# A nanobody on the helix and strand of FeoA

The surface this nanobody covers on ferrous iron transport protein A (FeoA) from Pasteurellaceae combines an arginine-bearing helix, a neighbouring strand and the loops around them. All structures here are computer models, and every effect on binding is predicted from them rather than measured.

Target: MQPISLLELKKGQSAVINSILHNPEFGSLDSTVTRRLRDLGFCEKTAITVIAHGFLGSPLAVRLANGAQFSLRAQEAAKIQCCRG

Starting nanobody: QVQLQESGGGLVQAGGSLRLSCAASGSISSILITDWDRQAPGKQRELVATIRNDGRTNYADSVKGRFTISRDNAKNTVYLQMNSLKPEDTAVYYCNAIIKERSGYTYNYWGQGTQVTVSS

The predicted pose of the binder on its target:
């Protein structure tokens, strides 16, 4: 069962977060972004639902299992690997 | 339920300075994180600076040493002090905040943006 990027989910689809990957587009901020995503609840085995895609896929509106909602930069969403089902 | 209002943009010569403000209003319990992003014509939106509620700050490599993010909790306002400005800093600057509302829910808000133009 291969993980897919959060960006591949369509509006209304849900998945379970598998991991958060490095994104070189963030440069030295990448570790800061990873840590804050985890602190905000983007953790392994957490359910996530895509609410909406923005213009050209950015920002991506998502909701976590605890009800928190975020507008993620495309570069942030690209870091989040998910498993469907 | 929450509004973010940017201000302080304008036209400035290279080497000059500007201070941007992002004022938050509405049903706020706490502001967890505030970011400044920028978007130049034809480019992706770029995270520039971030400040957490514990005061921890981080910067993109392109602005380290020139930009300073700070917060006035009494005013629910975050600032971006931009020094030694370069033409490459020309962009629309957006504030973005992750806010815990009085309802208990956590939401992410973006402002409308303020234009910064740096002439040579």
């Amino acid at each position: 069962m291969q993980p897919i990027s959060l960006l591949e989910l369509k509006k209304g689809q849900s998945a379970v977060i598998n991991s958060i990957l490095h994104n070189p587009e963030f440069g030295s901020l990448d570790s800061t972004v990873t840590r804050r995503l985890r602190d905000l609840g983007f953790c392994e085995k957490t359910a996530i639902t895509v609410i909406a895609h923005g213009f050209l896929g950015s920002p991506l509106a998502v909701r976590l299992a605890n009800g928190a909602q975020f507008s993620l930069r495309a570069q942030e969403a690209a870091k989040i690997q998910c498993c469907r089902g | 339920q929450v509004q973010l209002q940017e201000s302080g943009g304008g036209l400035v010569q290279a080497g000059g300075s500007l201070r941007l403000s992002c004022a938050a209003s509405g049903s706020i319990s706490s502001i967890l994180i505030t970011d400044w992003d920028r978007q130049a014509p034809g480019k992706q939106r770029e995270l520039v600076a971030t400040i957490r509620n514990d005061g921890r700050t981080n910067y993109a490599d392109s602005v380290k040493g020139r930009f300073t993010i700070s917060r006035d909790n009494a005013k629910n306002t975050v600032y971006l002090q931009m020094n030694s400005l370069k033409p490459e800093d020309t962009a629309v600057y957006y504030c973005n905040a992750i806010i815990k509302e009085r309802s208990g829910y956590t939401y992410n808000y973006w402002g409308q943006g303020t234009q910064v133009t740096v002439s040579s």

Numbering is sequential along each chain, with no antibody scheme. The target's helix presents Thr32, Arg35, Arg36, Asp39 and Leu40, while its strand runs from Gly67 to Ser71, with Arg73 just beyond. Each round makes substitutions in the nanobody and compares the result with the reference, the best design so far.

## CDR1 and CDR3 at the helix and strand

Round 1 pairs I33A in CDR1 with T106K in CDR3, and is predicted to boost affinity. Ile33 rests against the target's Arg36, which alanine only grazes. Lys106 keeps threonine's backbone hydrogen bond to the target's Gln69 and its packing on Phe70. The binder's Ile98 now reaches Arg36, although its Arg52 loses a salt bridge to Asp39. Neither substitution can be credited alone, and both enter the reference.

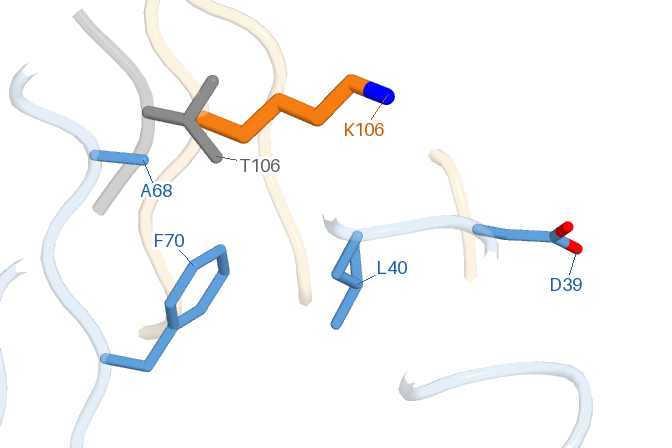
T106K near the target's Asp39, Leu40 and Phe70, with the old side chain gray, the new one orange and target residues blue. In every panel, a dashed line is a polar contact in that particular model; the text goes by what most predictions agree on, which may be fewer bonds.

Versus that reference, round 2's Y105Q is predicted to bind better. Tyrosine at this CDR3 position lies against the target's Gly67. Glutamine keeps that contact and adds a hydrogen bond to the backbone of Asn66, a plausible source of the gain. Gln105 is carried forward.

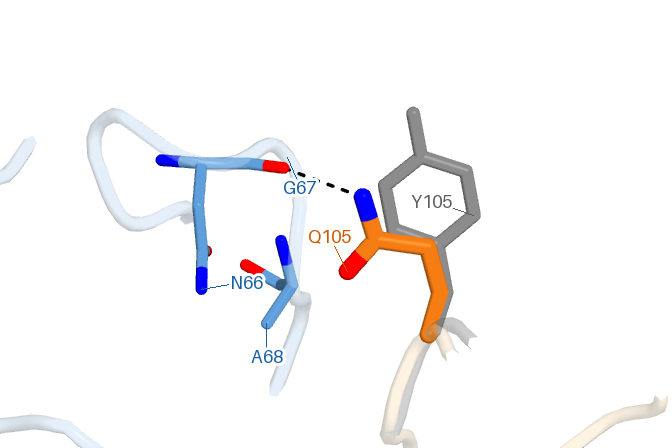
Y105Q beside the target's Asn66, Gly67 and Ala68.

## Around the target's arginines

In round 3's D35Y variant, the modelled interaction is greatly weakened. Asp35, in the binder's CDR1, forms salt bridges with the target's Arg36 and Arg73. Tyrosine removes the charge and adds a large ring, and the nanobody no longer settles into a reliable pose.

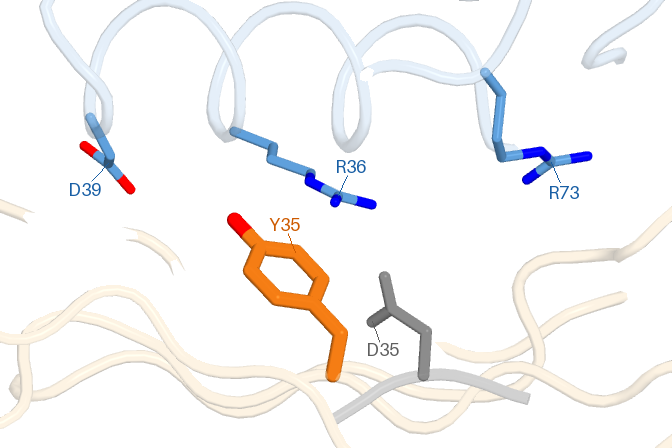
D35Y with the target's Arg36, Asp39 and Arg73.

The complex with round 4's D35F and I98P is expected to be far less tight than the reference, and its geometry is uncertain. Phenylalanine cannot form Asp35's salt bridges. Proline replaces a CDR3 isoleucine that packs against the target's Arg36 and Leu40, and may also distort the backbone.

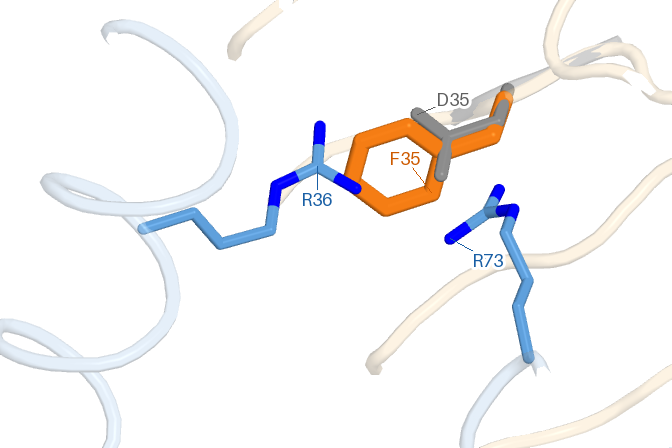
D35F laid onto the earlier design's pose, near the target's Arg36 and Arg73.

Round 5 combines Y59K in CDR2 with N108K in CDR3, and severely compromises predicted affinity. The binder's residue 59 only brushes the target's Ser28 and Leu29 either way. Lys108 retains asparagine's hydrogen bond to the target's Ser71 backbone, but gives up packing on Phe70 and Ser71 and brings a positive charge close to Arg73. Repulsion and lost packing are likely contributors.

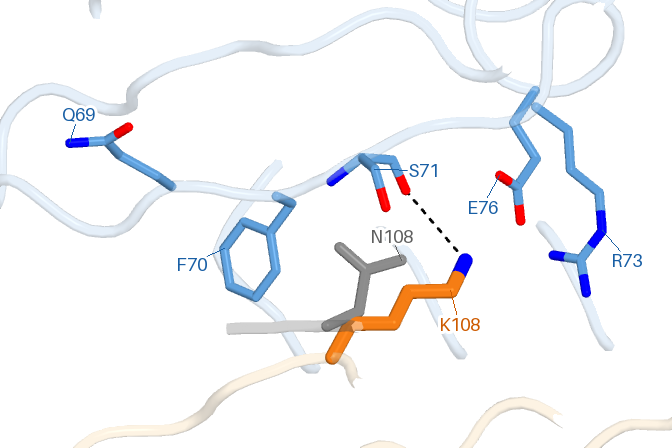
N108K among the target's Phe70, Ser71, Arg73 and Glu76.

Against the reference, round 6's T50A with K106R is predicted to bind far worse. Thr50 in CDR2 hydrogen-bonds to the target's Arg36, which alanine cannot do without a hydroxyl. Arg106 still leans on the target's Phe70 but loses the backbone bond to Gln69. Either loss could matter.

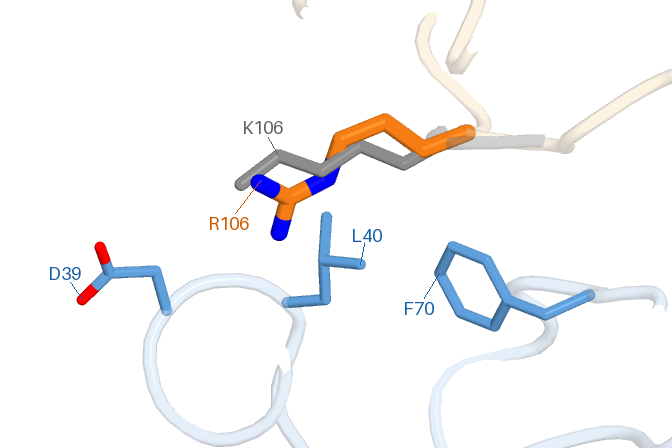
K106R beside the target's Asp39, Leu40 and Phe70.

## CDR3 along the strand

With I98L and K106R in round 7, the computed interaction is weakened. Leu98 keeps isoleucine's contact with the target's Leu40 while trading Arg36 for Phe70. Arg106 loses both the Gln69 bond and the Phe70 packing. Arginine thus appears in successive setbacks despite preserving lysine's charge, though never alone.

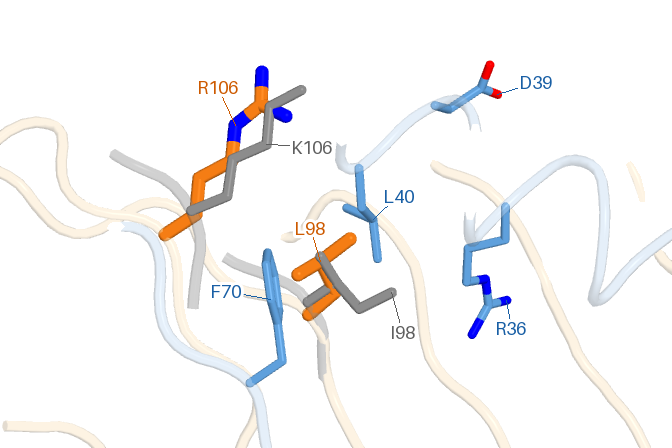
K106R and I98L with the target's Arg36, Asp39, Leu40 and Phe70.

Round 8's Q105I and Y107L give a complex predicted to be about as tight as the reference. Ile105 stays against the target's Gly67 without the Asn66 hydrogen bond, and Leu107 makes only glancing contact where tyrosine packs on Gln69. That bond is apparently dispensable here, unless the substitutions offset each other. Neither is kept.

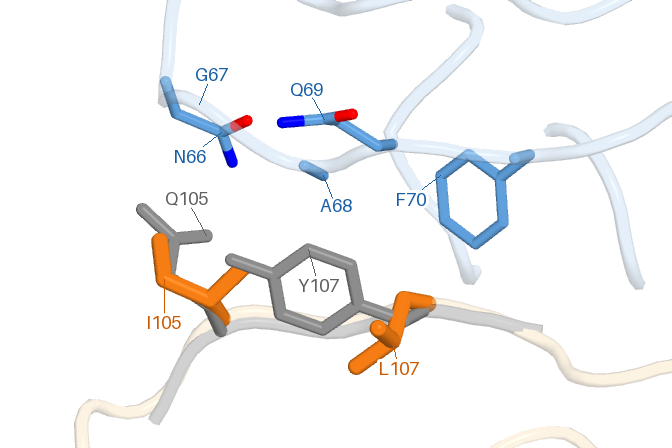
Q105I and Y107L along the target's Asn66 to Phe70.

In round 9, I98T with Y107S raises predicted affinity. Thr98 still meets the target's Leu40 but no longer packs on Arg36, and Ser107 scarcely reaches Gln69 and Phe70. The binder's Lys106 also loses its backbone bond to Gln69. These losses do not explain the gain, though smaller side chains might let CDR3 sit more comfortably. Both substitutions join the reference.

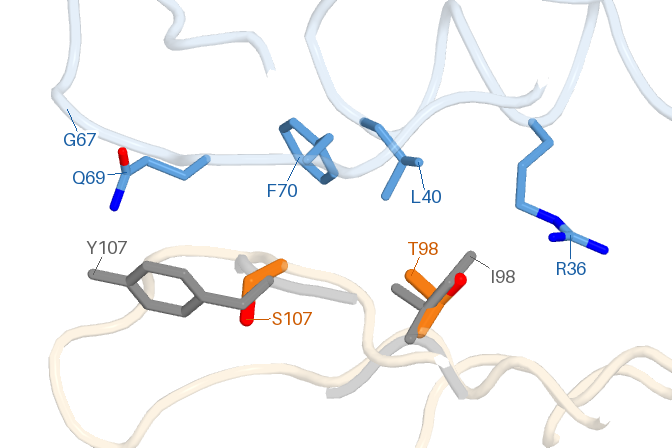
I98T and Y107S near the target's Arg36, Leu40, Gln69 and Phe70.

## CDR1 and CDR2 against the helix

Compared with this reference, round 10's D35E with T50L is expected to bind far worse. Glu35 preserves the salt bridges to the target's Arg36 and Arg73, but its longer side chain approaches the negative Glu76. Leu50 exchanges threonine's hydrogen bond to Arg36 for packing on Thr32. The binder's Thr98 picks up a bond to Arg36 and leaves Leu40. Keeping the salt bridges is evidently not enough.

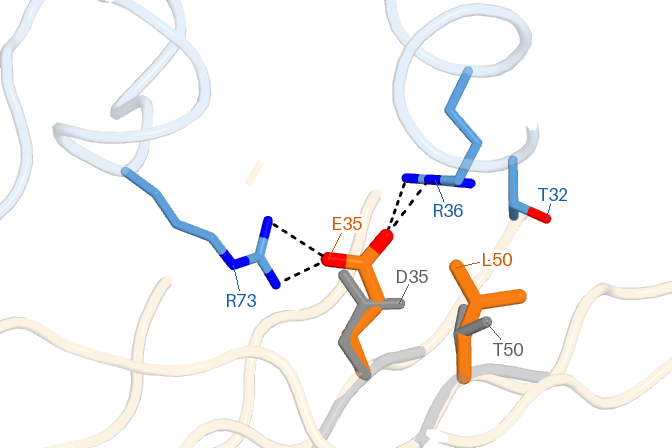
D35E and T50L with the target's Thr32, Arg36 and Arg73.

In round 11's A33G and Y59L variant, the predicted interaction is weaker. Glycine gives up alanine's faint contact with the target's Arg36, while Leu59 remains as peripheral as tyrosine. Such small contact changes explain little, but glycine may make CDR1 too flexible.

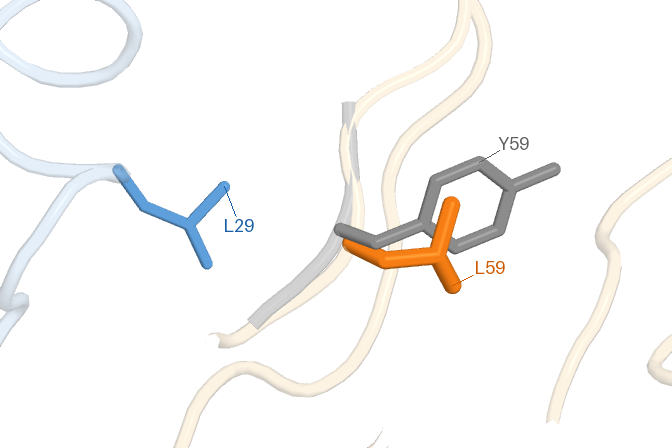
Y59L beside the target's Leu29.

The complex with round 12's A33K and Y59N is modelled as far less tight, with no dependable pose. Lys33 would put a long, positive side chain near the target's Arg36, a plausible conflict. Asn59 removes a ring that only skims the target, and its share of the effect is unknown.

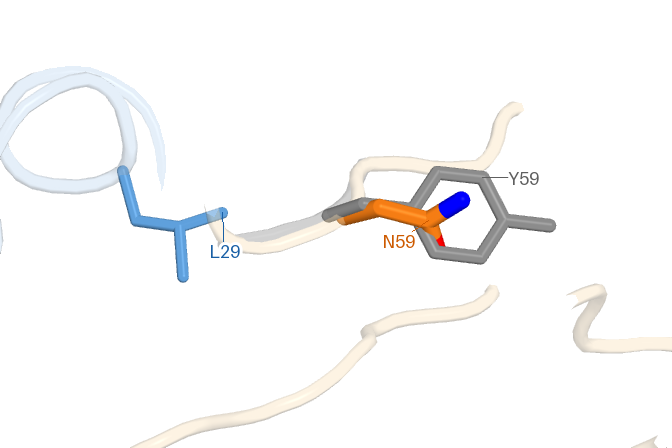
Y59N laid onto the earlier design's pose, near the target's Leu29.

Round 13's T50Y sharply lowers predicted affinity. Tyrosine packs against the target's Thr32 and Arg36, but threonine's hydrogen bond to Arg36 disappears, as does the binder's Thr98 contact with Leu40. This substitution stands alone, and alanine and leucine lose the same bond in their rounds, suggesting that position 50 needs a small polar side chain.

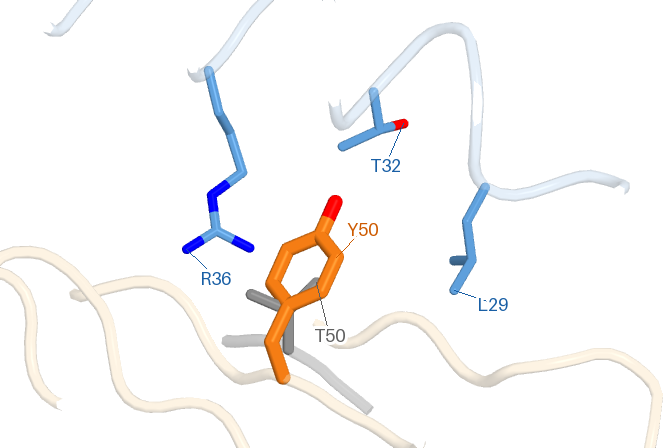
T50Y against the target's Leu29, Thr32 and Arg36.

Versus the reference, round 14's R52N is predicted to bind about equally well. Arg52 in CDR2 sits near the target's Arg35, and asparagine removes that meeting of like charges while just grazing Arg36. The repulsion may be mild, or its relief offset by reduced contact. Arg52 stays.

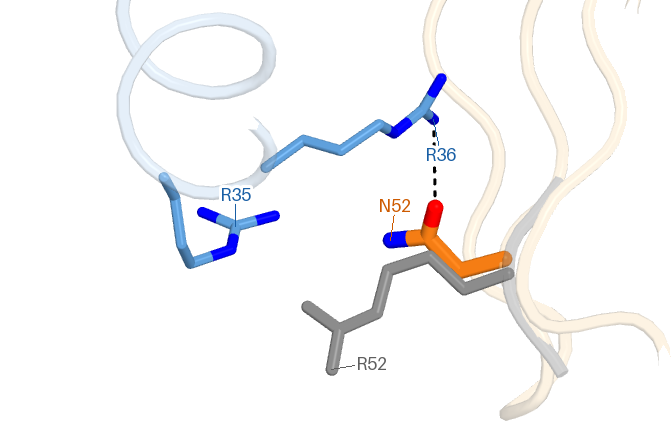
R52N near the target's Arg35 and Arg36.

## Across the strand and helix

In round 15's K106V and S107L variant, the modelled interaction is weakened. Val106 restores the backbone bond to the target's Gln69 and keeps Phe70, but lacks lysine's contact with Leu40. Leu107 packs on Gln69, which serine hardly reaches. The binder's Gln105 shifts its hydrogen bond from Asn66 to Gly67, and its Asn108 gains a backbone bond to Gln69 while losing packing on Ser71. Closer pairing with the strand does not seem to repay these losses.

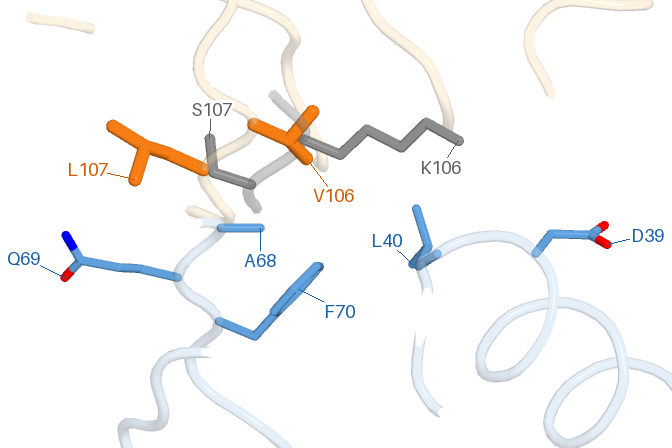
K106V and S107L with the target's Leu40, Gln69 and Phe70.

Round 16's D35S yields a complex expected to be far less tight, and no convincing pose emerges. Serine is small and polar, so bulk is an unlikely explanation. The result points to the missing negative charge between the target's Arg36 and Arg73.

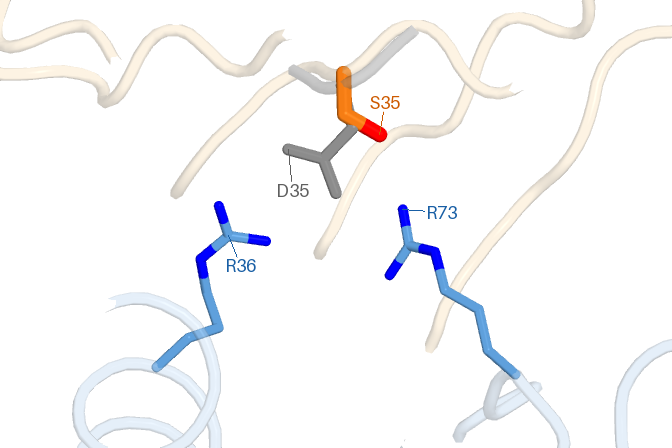
D35S laid onto the earlier design's pose, near the target's Arg36 and Arg73.

Round 17, S107K with N108K, greatly reduces predicted affinity and leaves the binding mode unresolved. Lysines replace a lightly engaged serine and the asparagine that holds the target's Phe70 and Ser71. Added positive charge near the target's Arg73 may be responsible, as suspected in round 5.

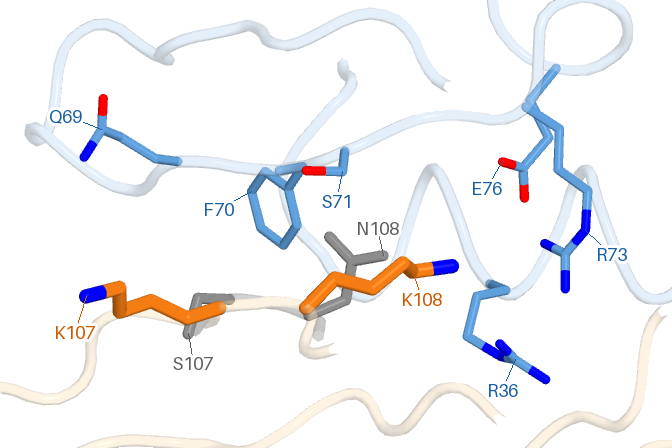
N108K and S107K laid onto the earlier design's pose, near the target's Arg36, Phe70, Ser71 and Arg73.

Relative to the reference, round 18's T98F with N108M is computed to bind far worse. Phe98 keeps the target's Leu40 and adds packing on Arg36. Met108 still covers Phe70 and Ser71 but loses the hydrogen bond to the Ser71 backbone, and the binder's Gln105 lets go of Asn66. Extra hydrophobic bulk seems a poor exchange for these polar contacts.

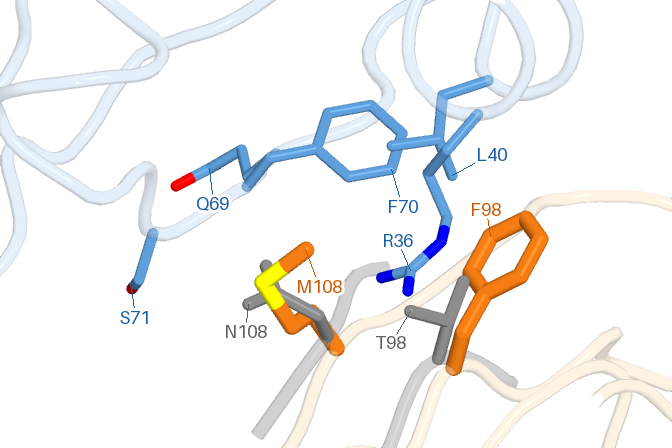
N108M and T98F with the target's Arg36, Leu40, Phe70 and Ser71.

In round 19's A33L and N108L variant, the predicted interaction is greatly weakened, and the model cannot place the binder with confidence. Leu33 returns bulk beside the target's Arg36, while Leu108 lacks asparagine's hydrogen-bonding amide. Their effects cannot be separated.

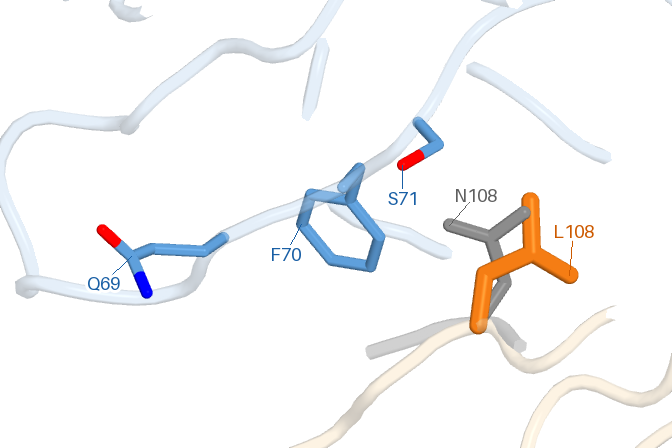
N108L laid onto the earlier design's pose, near the target's Gln69, Phe70 and Ser71.

## What this surface wants

The best design is the round 9 reference, carrying I33A, I98T, Y105Q, T106K and Y107S. Its interface is modelled with confidence, and it is predicted to bind far better than the starting nanobody.

Final nanobody: QVQLQESGGGLVQAGGSLRLSCAASGSISSILATDWDRQAPGKQRELVATIRNDGRTNYADSVKGRFTISRDNAKNTVYLQMNSLKPEDTAVYYCNATIKERSGQKSNYWGQGTQVTVSS

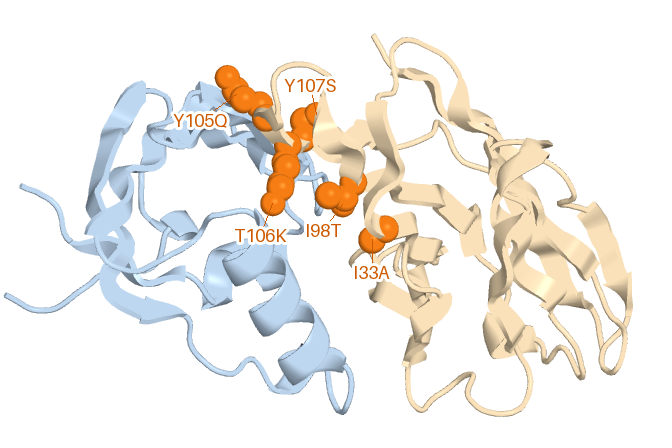
The final complex, with the target pale blue, the binder pale orange and side chains that differ from the start as orange spheres.

The predictions favor a binder that answers the target's arginines with compact acidic and polar groups. Asp35 bridges Arg36 and Arg73, and Thr50 hydrogen-bonds to Arg36; these have the clearest support from single substitutions. The binder's framework, untested here, adds a salt bridge from Asp37 to Arg73 and packing from Leu47 and Trp110 on the same arginine.

In CDR3, the models favor Asn108 for packing on the target's Phe70 and bonding to the Ser71 backbone, Lys106 for spanning Leu40 and Phe70, and glutamine over tyrosine at 105. They also lean toward the small Ala33, Thr98 and Ser107, although these, like the choices at 106 and 108, are tested only in pairs.

The changes to avoid, by these predictions, are neutralizing Asp35, replacing Thr50 with a bulky or nonpolar residue, and probably adding positive charge at binder positions 33 or 108, beside the target's arginines.